# Reshaping a nanobody against the antitoxin YdaS

The target is YdaS, a bacterial antitoxin from an uncultured Caudovirales phage, and the sequence used here may be just one domain of it. The site lies toward its C-terminal end, combining helical surface with neighbouring loops.

The target sequence: MSMPKREFVSPAQAVIEAFGTNAEVARIISVSKSTITRWGYDKANKGTDGRVPQKYWPTLLDAARKRKIKLNVRDLAGL

The starting binder, a 122-residue nanobody: QVQLVESGGGLVQAGGSLRLSCAASGSISSIWLLGWYRQAPGKQRELVAVIVPSGERHYADSVEGRSTISSDNAKNTVYLQLSSLKPEDTAVYYCNALVRVSPVRRDYQDYWGQGTQVTVSS

Predicted starting complex, target first:
Amino acid sequence: MSMPKREFVSPAQAVIEAFGTNAEVARIISVSKSTITRWGYDKANKGTDGRVPQKYWPTLLDAARKRKIKLNVRDLAGL
Amino acid sequence: QVQLVESGGGLVQAGGSLRLSCAASGSISSIWLLGWYRQAPGKQRELVAVIVPSGERHYADSVEGRSTISSDNAKNTVYLQLSSLKPEDTAVYYCNALVRVSPVRRDYQDYWGQGTQVTVSS
Repeated sequence: MSMPKREFVSPAQAVIEAFGTNAEVARIISVSKSTITRWGYDKANKGTDGRVPQKYWPTLLDAARKRKIKLNVRDLAGL
Repeated sequence: QVQLVESGGGLVQAGGSLRLSCAASGSISSIWLLGWYRQAPGKQRELVAVIVPSGERHYADSVEGRSTISSDNAKNTVYLQLSSLKPEDTAVYYCNALVRVSPVRRDYQDYWGQGTQVTVSS
């Protein structure tokens, strides 16, 4: 029996894909586009290893709901 | 402001159980989310369990089936029940609250407890 191998999709990537671009995500949460890009970086490079900081979760979820985009807490938490 | 105080950590043998508690005080009506993280030596802090605004509970894969997050709203306390403990569960466990800190703006801030050590011996 072989188990299907799912490609890892980080919370940061899931958010970017949900809203389309780094620039759009940056507009939604009022940060620079480079801040969004750094989510993909490790901590040594001022990133978050693909994680979305929790302080942005409520705003992102509200924006997704208003736009009828599928995005939930499980996607943001990487669960 | 929100203050979080954890308790219930300790030394336990593999296969054992612990219940961690987190008492919240202060501006608790502004809490949007409550959860538990843990950090083992040399590792990143990782999410263990969370209660979201809908009331749903979510767990990291590493503890799924072996943990239960619950709350007692009358006591402003959230619990993490851990069972079937393994040495890999050894970590400092932190209570976390995401709090709306501005009634005008959508500004949120994380608040953290001081942490409680869980040590699982083989």

Numbering runs sequentially along each chain and follows no antibody scheme. The structures here are computed, and every change in binding is a prediction rather than a measurement.

The target's helices present Gln54, Lys55, Trp57, Pro58, Thr59, Leu61, Val73, Arg74 and Ala77, while its loops add Arg51, Asn72 and Leu79. The starting nanobody meets this site with all three of its binding loops, the CDRs, and part of its framework. Each step makes one substitution in the parent, the best design so far, and is judged against it.

## Arg106Phe

What happens when an aromatic ring replaces Arg106 in the binder's CDR3? The modelled interface deteriorates sharply, and the parent stays.

The arginine forms a salt bridge with the target's Asp62, though it also sits near the like charge of the target's Lys66. With phenylalanine, the complex cannot be placed with confidence, so there are no new contacts to read. A large hydrophobic ring may be a poor match for this charged patch.

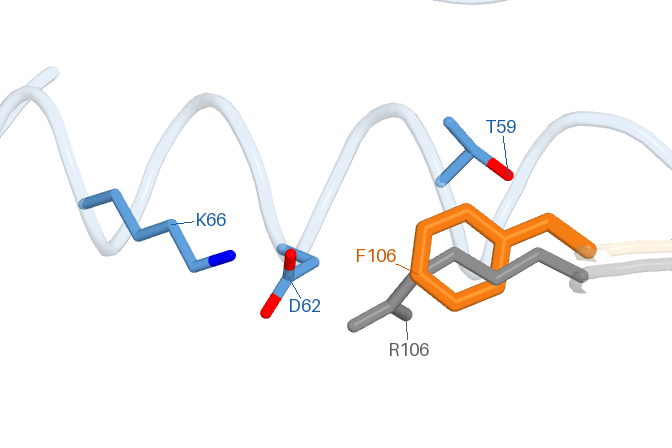
Arg106Phe with the target's Thr59, Asp62 and Lys66, showing the old side chain in gray, the new one in orange and target residues in blue. The close-ups each come from a single predicted structure, whose polar contacts are dashed; the description keeps to bonds found in a majority of the models.

## His58Ala

How does the binder fare with His58, in CDR2, trimmed to alanine? It is superior by the score, and His58Ala is carried forward.

Both side chains rest against the target's Arg74, but the surrounding contacts shift. The binder's Trp32 now lies against the target's Trp57, and the binder's Glu56 meets the target's Val73 and hydrogen bonds to its backbone. In exchange, the binder's Gln44 loses its hydrogen bond to the target's Arg51, and the binder's Tyr37 stops packing against the target's Gln54. A smaller residue plausibly lets CDR2 settle closer.

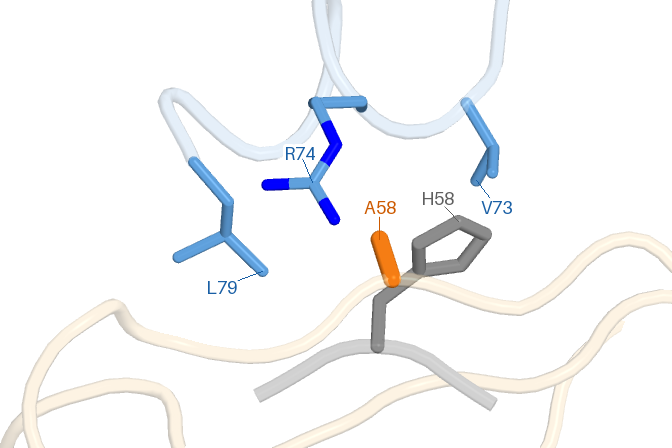
His58Ala with the target's Val73, Arg74 and Leu79.

## Arg106Thr

Can a small polar residue stand in for the binder's Arg106? The score is essentially level, so the parent is kept.

Threonine gives up the salt bridge to the target's Asp62 and finds no lasting partner, while the binder's Leu98 picks up contact with the target's Lys55. The bridge appears dispensable, which suggests that phenylalanine's trouble came from more than losing it.

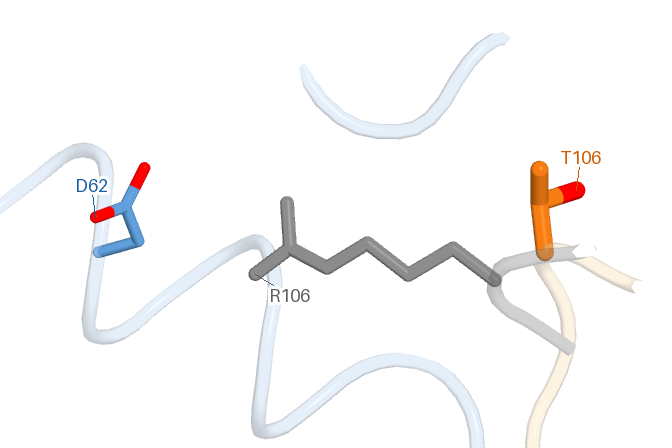
Arg106Thr with the target's Asp62.

## Leu33Asn

What does asparagine do in place of Leu33, in CDR1? This variant is inferior by the score and is set aside.

Leucine sits against the target's Trp57, whereas asparagine only grazes that ring and the target's Gln54. The hydrogen bond from the binder's Asp110 to that glutamine also disappears. The two side chains are similar in size, so the likely problem is chemical: an amide covers a tryptophan less well than a hydrocarbon does.

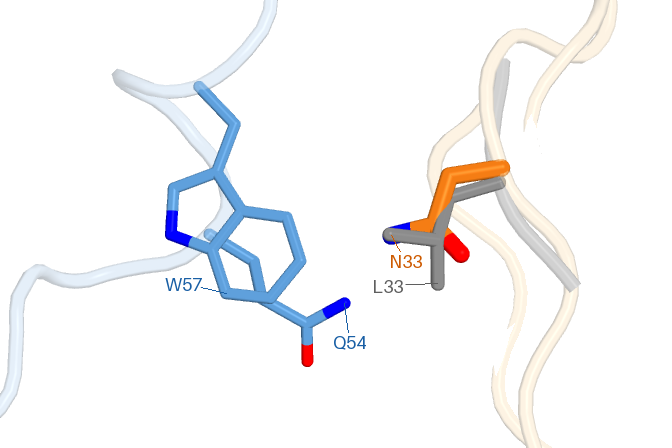
Leu33Asn with the target's Gln54 and Trp57.

## Val50Leu

Does an extra carbon at the binder's Val50, in CDR2, make a difference? The modelled interface holds steady, and valine stays.

Valine only brushes the target's Val73. Leucine reaches far enough to pack against it and against the target's Trp57, but the binder's Leu47 loses contact with the target's Ala77. The gain and loss may simply offset each other.

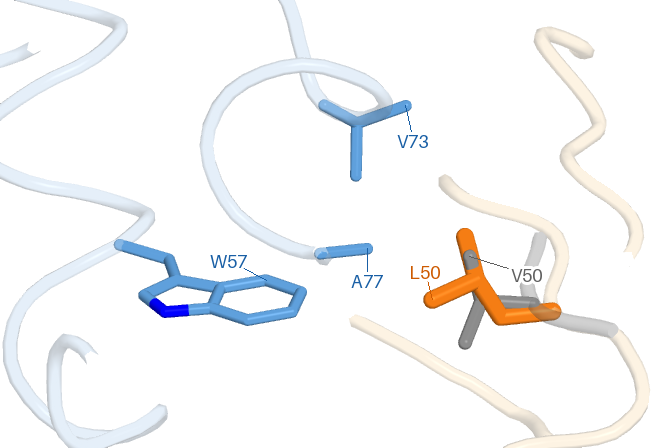
Val50Leu with the target's Trp57, Val73 and Ala77.

## Val50Thr

And what of threonine at the same position? By the score it is far inferior, and it is dropped.

The contacts do not explain this: threonine packs against the target's Val73, and the binder's Leu98 gains contact with the target's Lys55. Threonine has nearly valine's shape, with a hydroxyl replacing a methyl. Since valine and leucine both serve, one inference is that a polar group is costly in these hydrophobic surroundings.

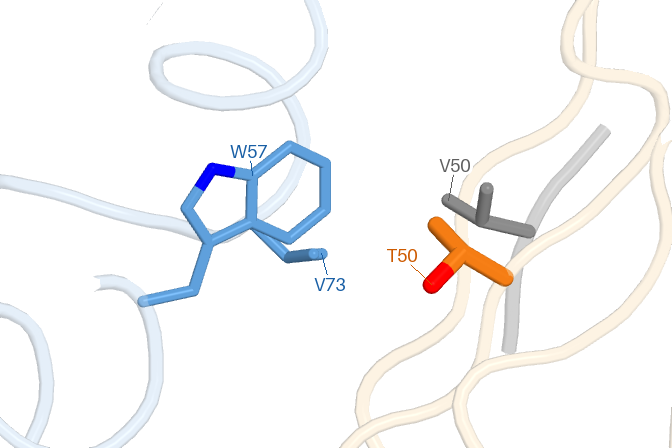
Val50Thr with the target's Trp57 and Val73.

## Ala58Asp

How does a negative charge fare at the binder's position 58? The modelled interface deteriorates severely, and alanine remains.

Alanine lies against the target's Arg74, so aspartate might look like a natural salt-bridge partner. Yet no reliable binding arrangement emerges. The space may be too tight for a carboxylate and the water it prefers to keep around it.

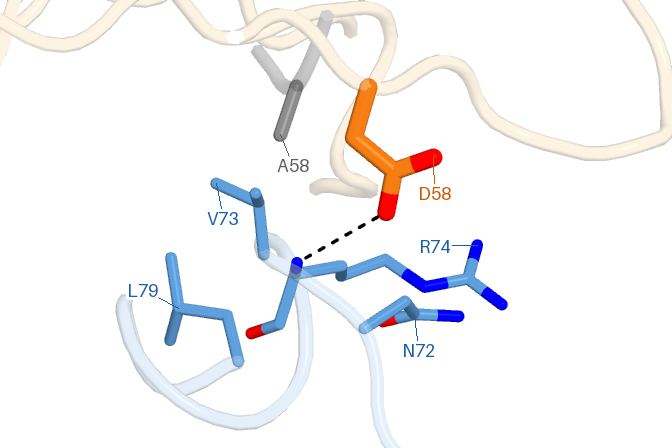
Ala58Asp with the target's Asn72, Val73, Arg74 and Leu79.

## Asp110Asn

What follows when Asp110, in CDR3, becomes its neutral counterpart? The variant ties with the parent and is not adopted.

Aspartate hydrogen bonds to the target's Gln54, while asparagine rests against it without that bond. Neither the charge nor this particular bond seems essential, at least when a polar side chain of the same size fills the space.

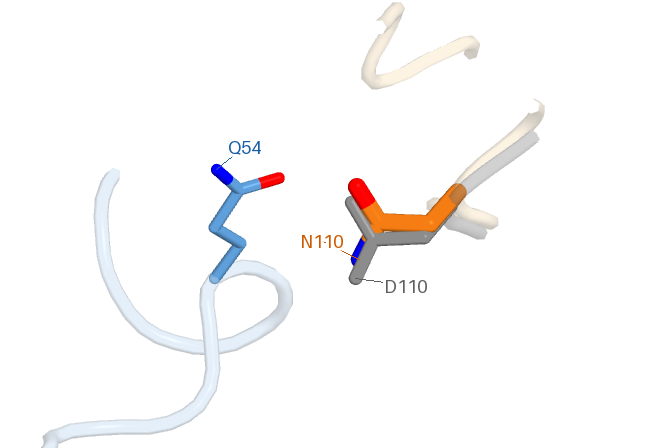
Asp110Asn with the target's Gln54.

## Arg106Pro

What does proline make of the binder's position 106? The modelled interface improves, and this design, carrying His58Ala and Arg106Pro, becomes the parent.

The salt bridge to the target's Asp62 goes, leaving only a light touch on the target's Thr59, and the binder's Tyr108 gains contact with the target's Lys55. Proline restricts the backbone, so it may hold CDR3 in a useful shape. That would fit a position where compact threonine is neutral and bulky phenylalanine is poorly tolerated.

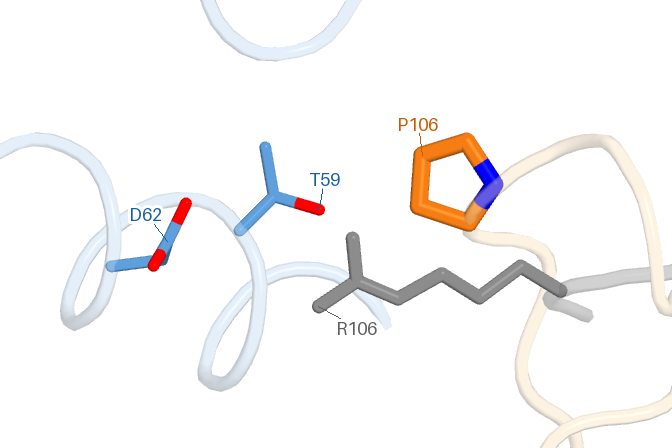
Arg106Pro with the target's Thr59 and Asp62.

## Tyr59Asp

How does aspartate compare with Tyr59 in the binder's CDR2? It is inferior by the score, so tyrosine is retained.

Tyrosine has only glancing contact with the target's Arg74 and Leu79. With aspartate, the binder's backbone at this position hydrogen bonds to that arginine. A backbone bond makes no direct use of the new charge, and the contacts leave the decline unexplained.

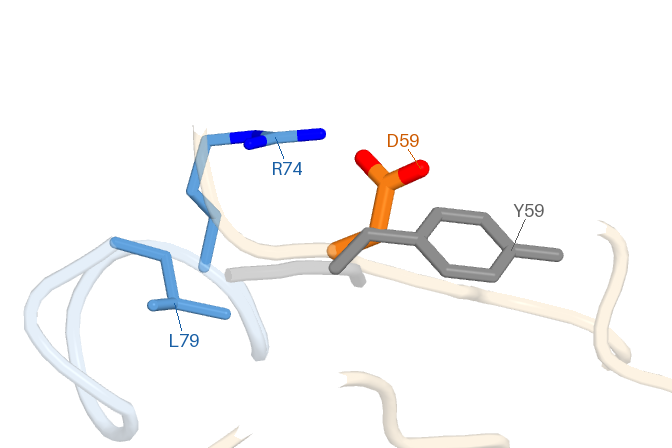
Tyr59Asp with the target's Arg74 and Leu79.

## Asp110Ile

What if the binder's Asp110 becomes a branched hydrophobic residue? The modelled interface deteriorates, and the parent stands.

Isoleucine abandons the hydrogen bond to the target's Gln54 and leans on the target's Lys55, which the binder's Tyr108 no longer packs against. The binder's Val50 gains contact with the target's Val73. Asparagine lost the same bond harmlessly, so isoleucine's shape or lack of polarity is the likelier cause.

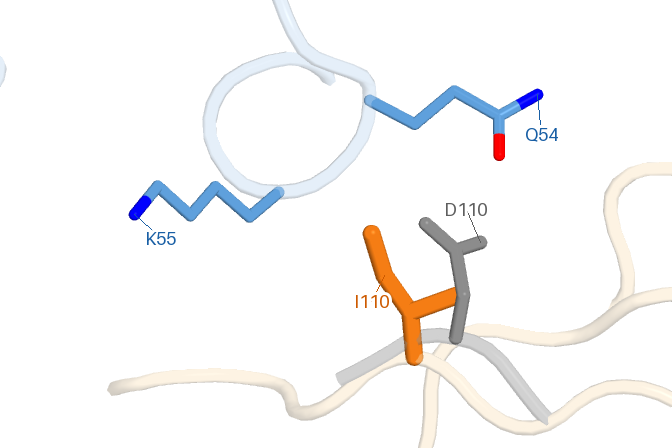
Asp110Ile with the target's Gln54 and Lys55.

## Ala58Gln

How does a longer, neutral side chain do at the binder's position 58? Glutamine is far inferior by the score and is not kept.

Alanine in this parent touches the target's Arg74 and Leu79. Glutamine keeps the arginine contact and hydrogen bonds to its backbone. The binder's Tyr59 backbone also bonds to that arginine, and the binder's Gln44 regains the target's Arg51.

However, the binder's Trp32 loses the target's Trp57, and the binder's Glu56 stops packing against the target's Val73. Both contacts arrived with alanine. Histidine, aspartate and glutamine all trail it, suggesting that a close fit matters more here than added hydrogen bonds.

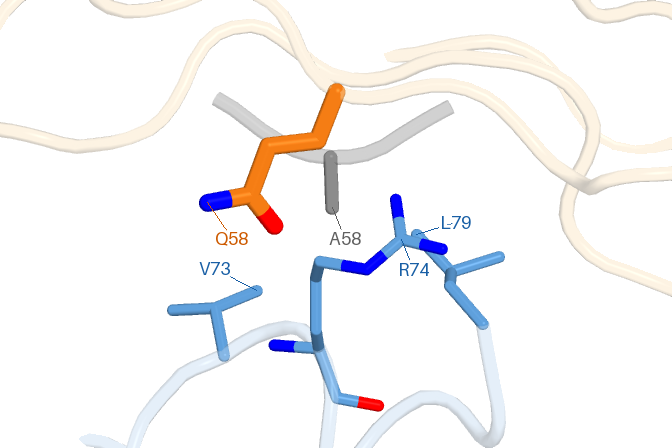
Ala58Gln with the target's Val73, Arg74 and Leu79.

## Glu56Leu

Can leucine take over from Glu56 in CDR2? The modelled interface deteriorates steeply, so glutamate stays.

Glutamate both packs against the target's Val73 and hydrogen bonds to its backbone. Leucine touches the target's Asn72 and Val73 but has no polar atoms in its side chain. It probably covers a backbone group while leaving it without a partner.

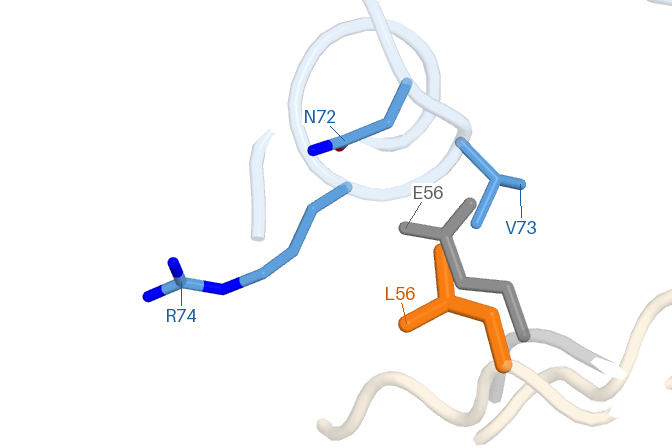
Glu56Leu with the target's Asn72, Val73 and Arg74.

## Pro53Asn

What comes of exchanging Pro53, also in CDR2, for asparagine? The result is superior by the score, and Pro53Asn joins His58Ala and Arg106Pro in the parent.

Neither residue makes persistent contact with the target, so the contacts offer no explanation. Asparagine allows backbone shapes that proline forbids and might relax the loop, but that is conjecture.

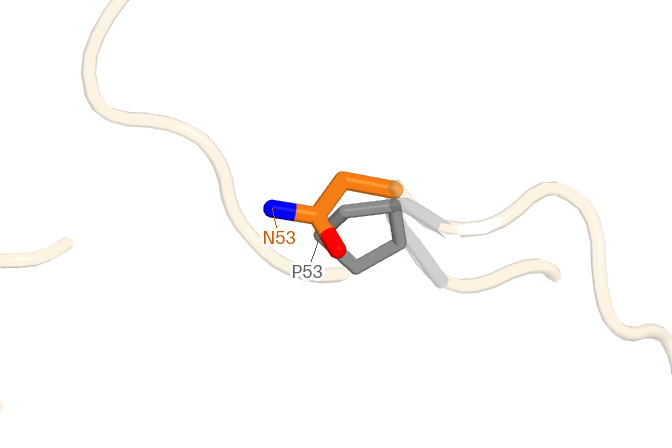
Pro53Asn, with no target residue near enough to be drawn.

## Tyr59Asp with Asn53 in place

How does Tyr59Asp behave in this parent? The score is about even, and the substitution is not taken up.

Tyrosine's faint contacts with the target's Arg74 and Leu79 again give way to a backbone hydrogen bond to the arginine. This time the binder's Tyr37 also packs against the target's Gln54, and the binder's Glu56 forms a salt bridge with the target's Arg65. These additions may offset the earlier penalty, a reminder that a substitution's effect can depend on the rest of the design.

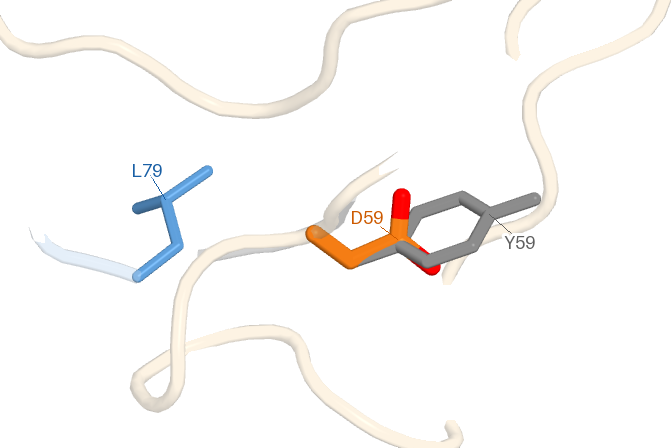
Tyr59Asp with the target's Leu79.

## Asn96Thr

Does threonine serve in place of Asn96, in CDR3? The modelled interface deteriorates, and asparagine is kept.

Both residues hydrogen bond to the target's Gln54, but with threonine the binder's Asp110 loses its own bond there. That loss alone was tolerated in Asp110Asn, so the shorter, branched threonine may be disturbing the wider geometry around the glutamine.

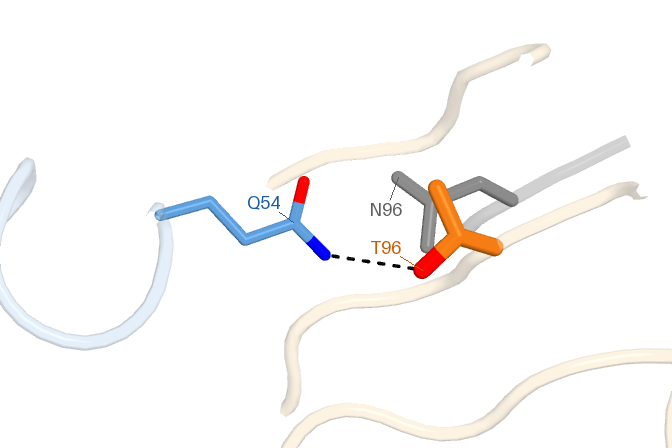
Asn96Thr with the target's Gln54.

## Asp110Tyr

What does tyrosine bring to the binder's position 110? It is far inferior by the score, leaving the parent unchanged.

Aspartate's hydrogen bond to the target's Gln54 gives way to a marginal contact, although the binder's Val50 gains packing against the target's Val73. With asparagine level, isoleucine behind and tyrosine far behind, this position appears to suit a compact polar residue.

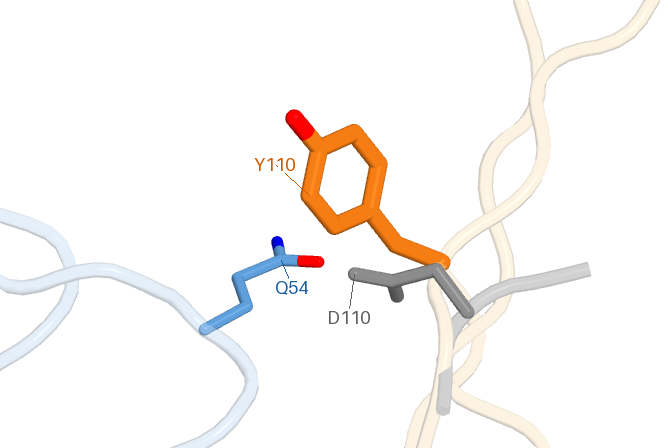
Asp110Tyr with the target's Gln54.

## The resulting design

The best design carries Pro53Asn, His58Ala and Arg106Pro. It is far superior to the start by the score, and its interface is predicted with confidence.

Its sequence: QVQLVESGGGLVQAGGSLRLSCAASGSISSIWLLGWYRQAPGKQRELVAVIVNSGERAYADSVEGRSTISSDNAKNTVYLQLSSLKPEDTAVYYCNALVRVSPVRPDYQDYWGQGTQVTVSS

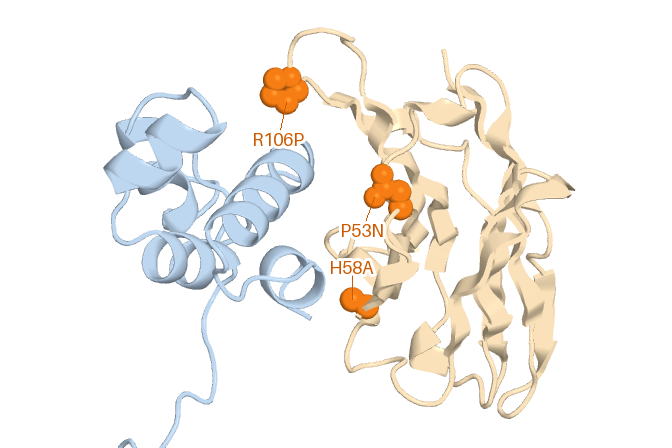
The final complex, with the target in pale blue, the binder in pale orange and the side chains that differ from the start as orange spheres.

## What YdaS wants from a binder

The predictions favor a polar cluster around the target's Gln54, which hydrogen bonds to the binder's Tyr37, Asn96 and Asp110. Asparagine is preferred over threonine at 96, and 110 takes aspartate or asparagine but not isoleucine or tyrosine.

They also favor hydrophobic cover nearby. The binder's Trp32, Leu33, Leu98 and Tyr108 together cover the target's Lys55, Trp57, Pro58 and Leu61. The binder's Val52 meets the target's Val73, and the binder's Leu47 meets the target's Ala77 and Leu79. Polar substitutions at binder positions 33 and 50 are best avoided.

Beside the target's Val73 and Arg74, the models prefer a hydrogen-bonding glutamate at binder position 56 and a small alanine at 58, where larger polar residues fare poorly. Finally, they favor asparagine at binder position 53 and proline, rather than a bulky ring, at 106. Both make little or no contact with the target and perhaps act through the shape of their loops.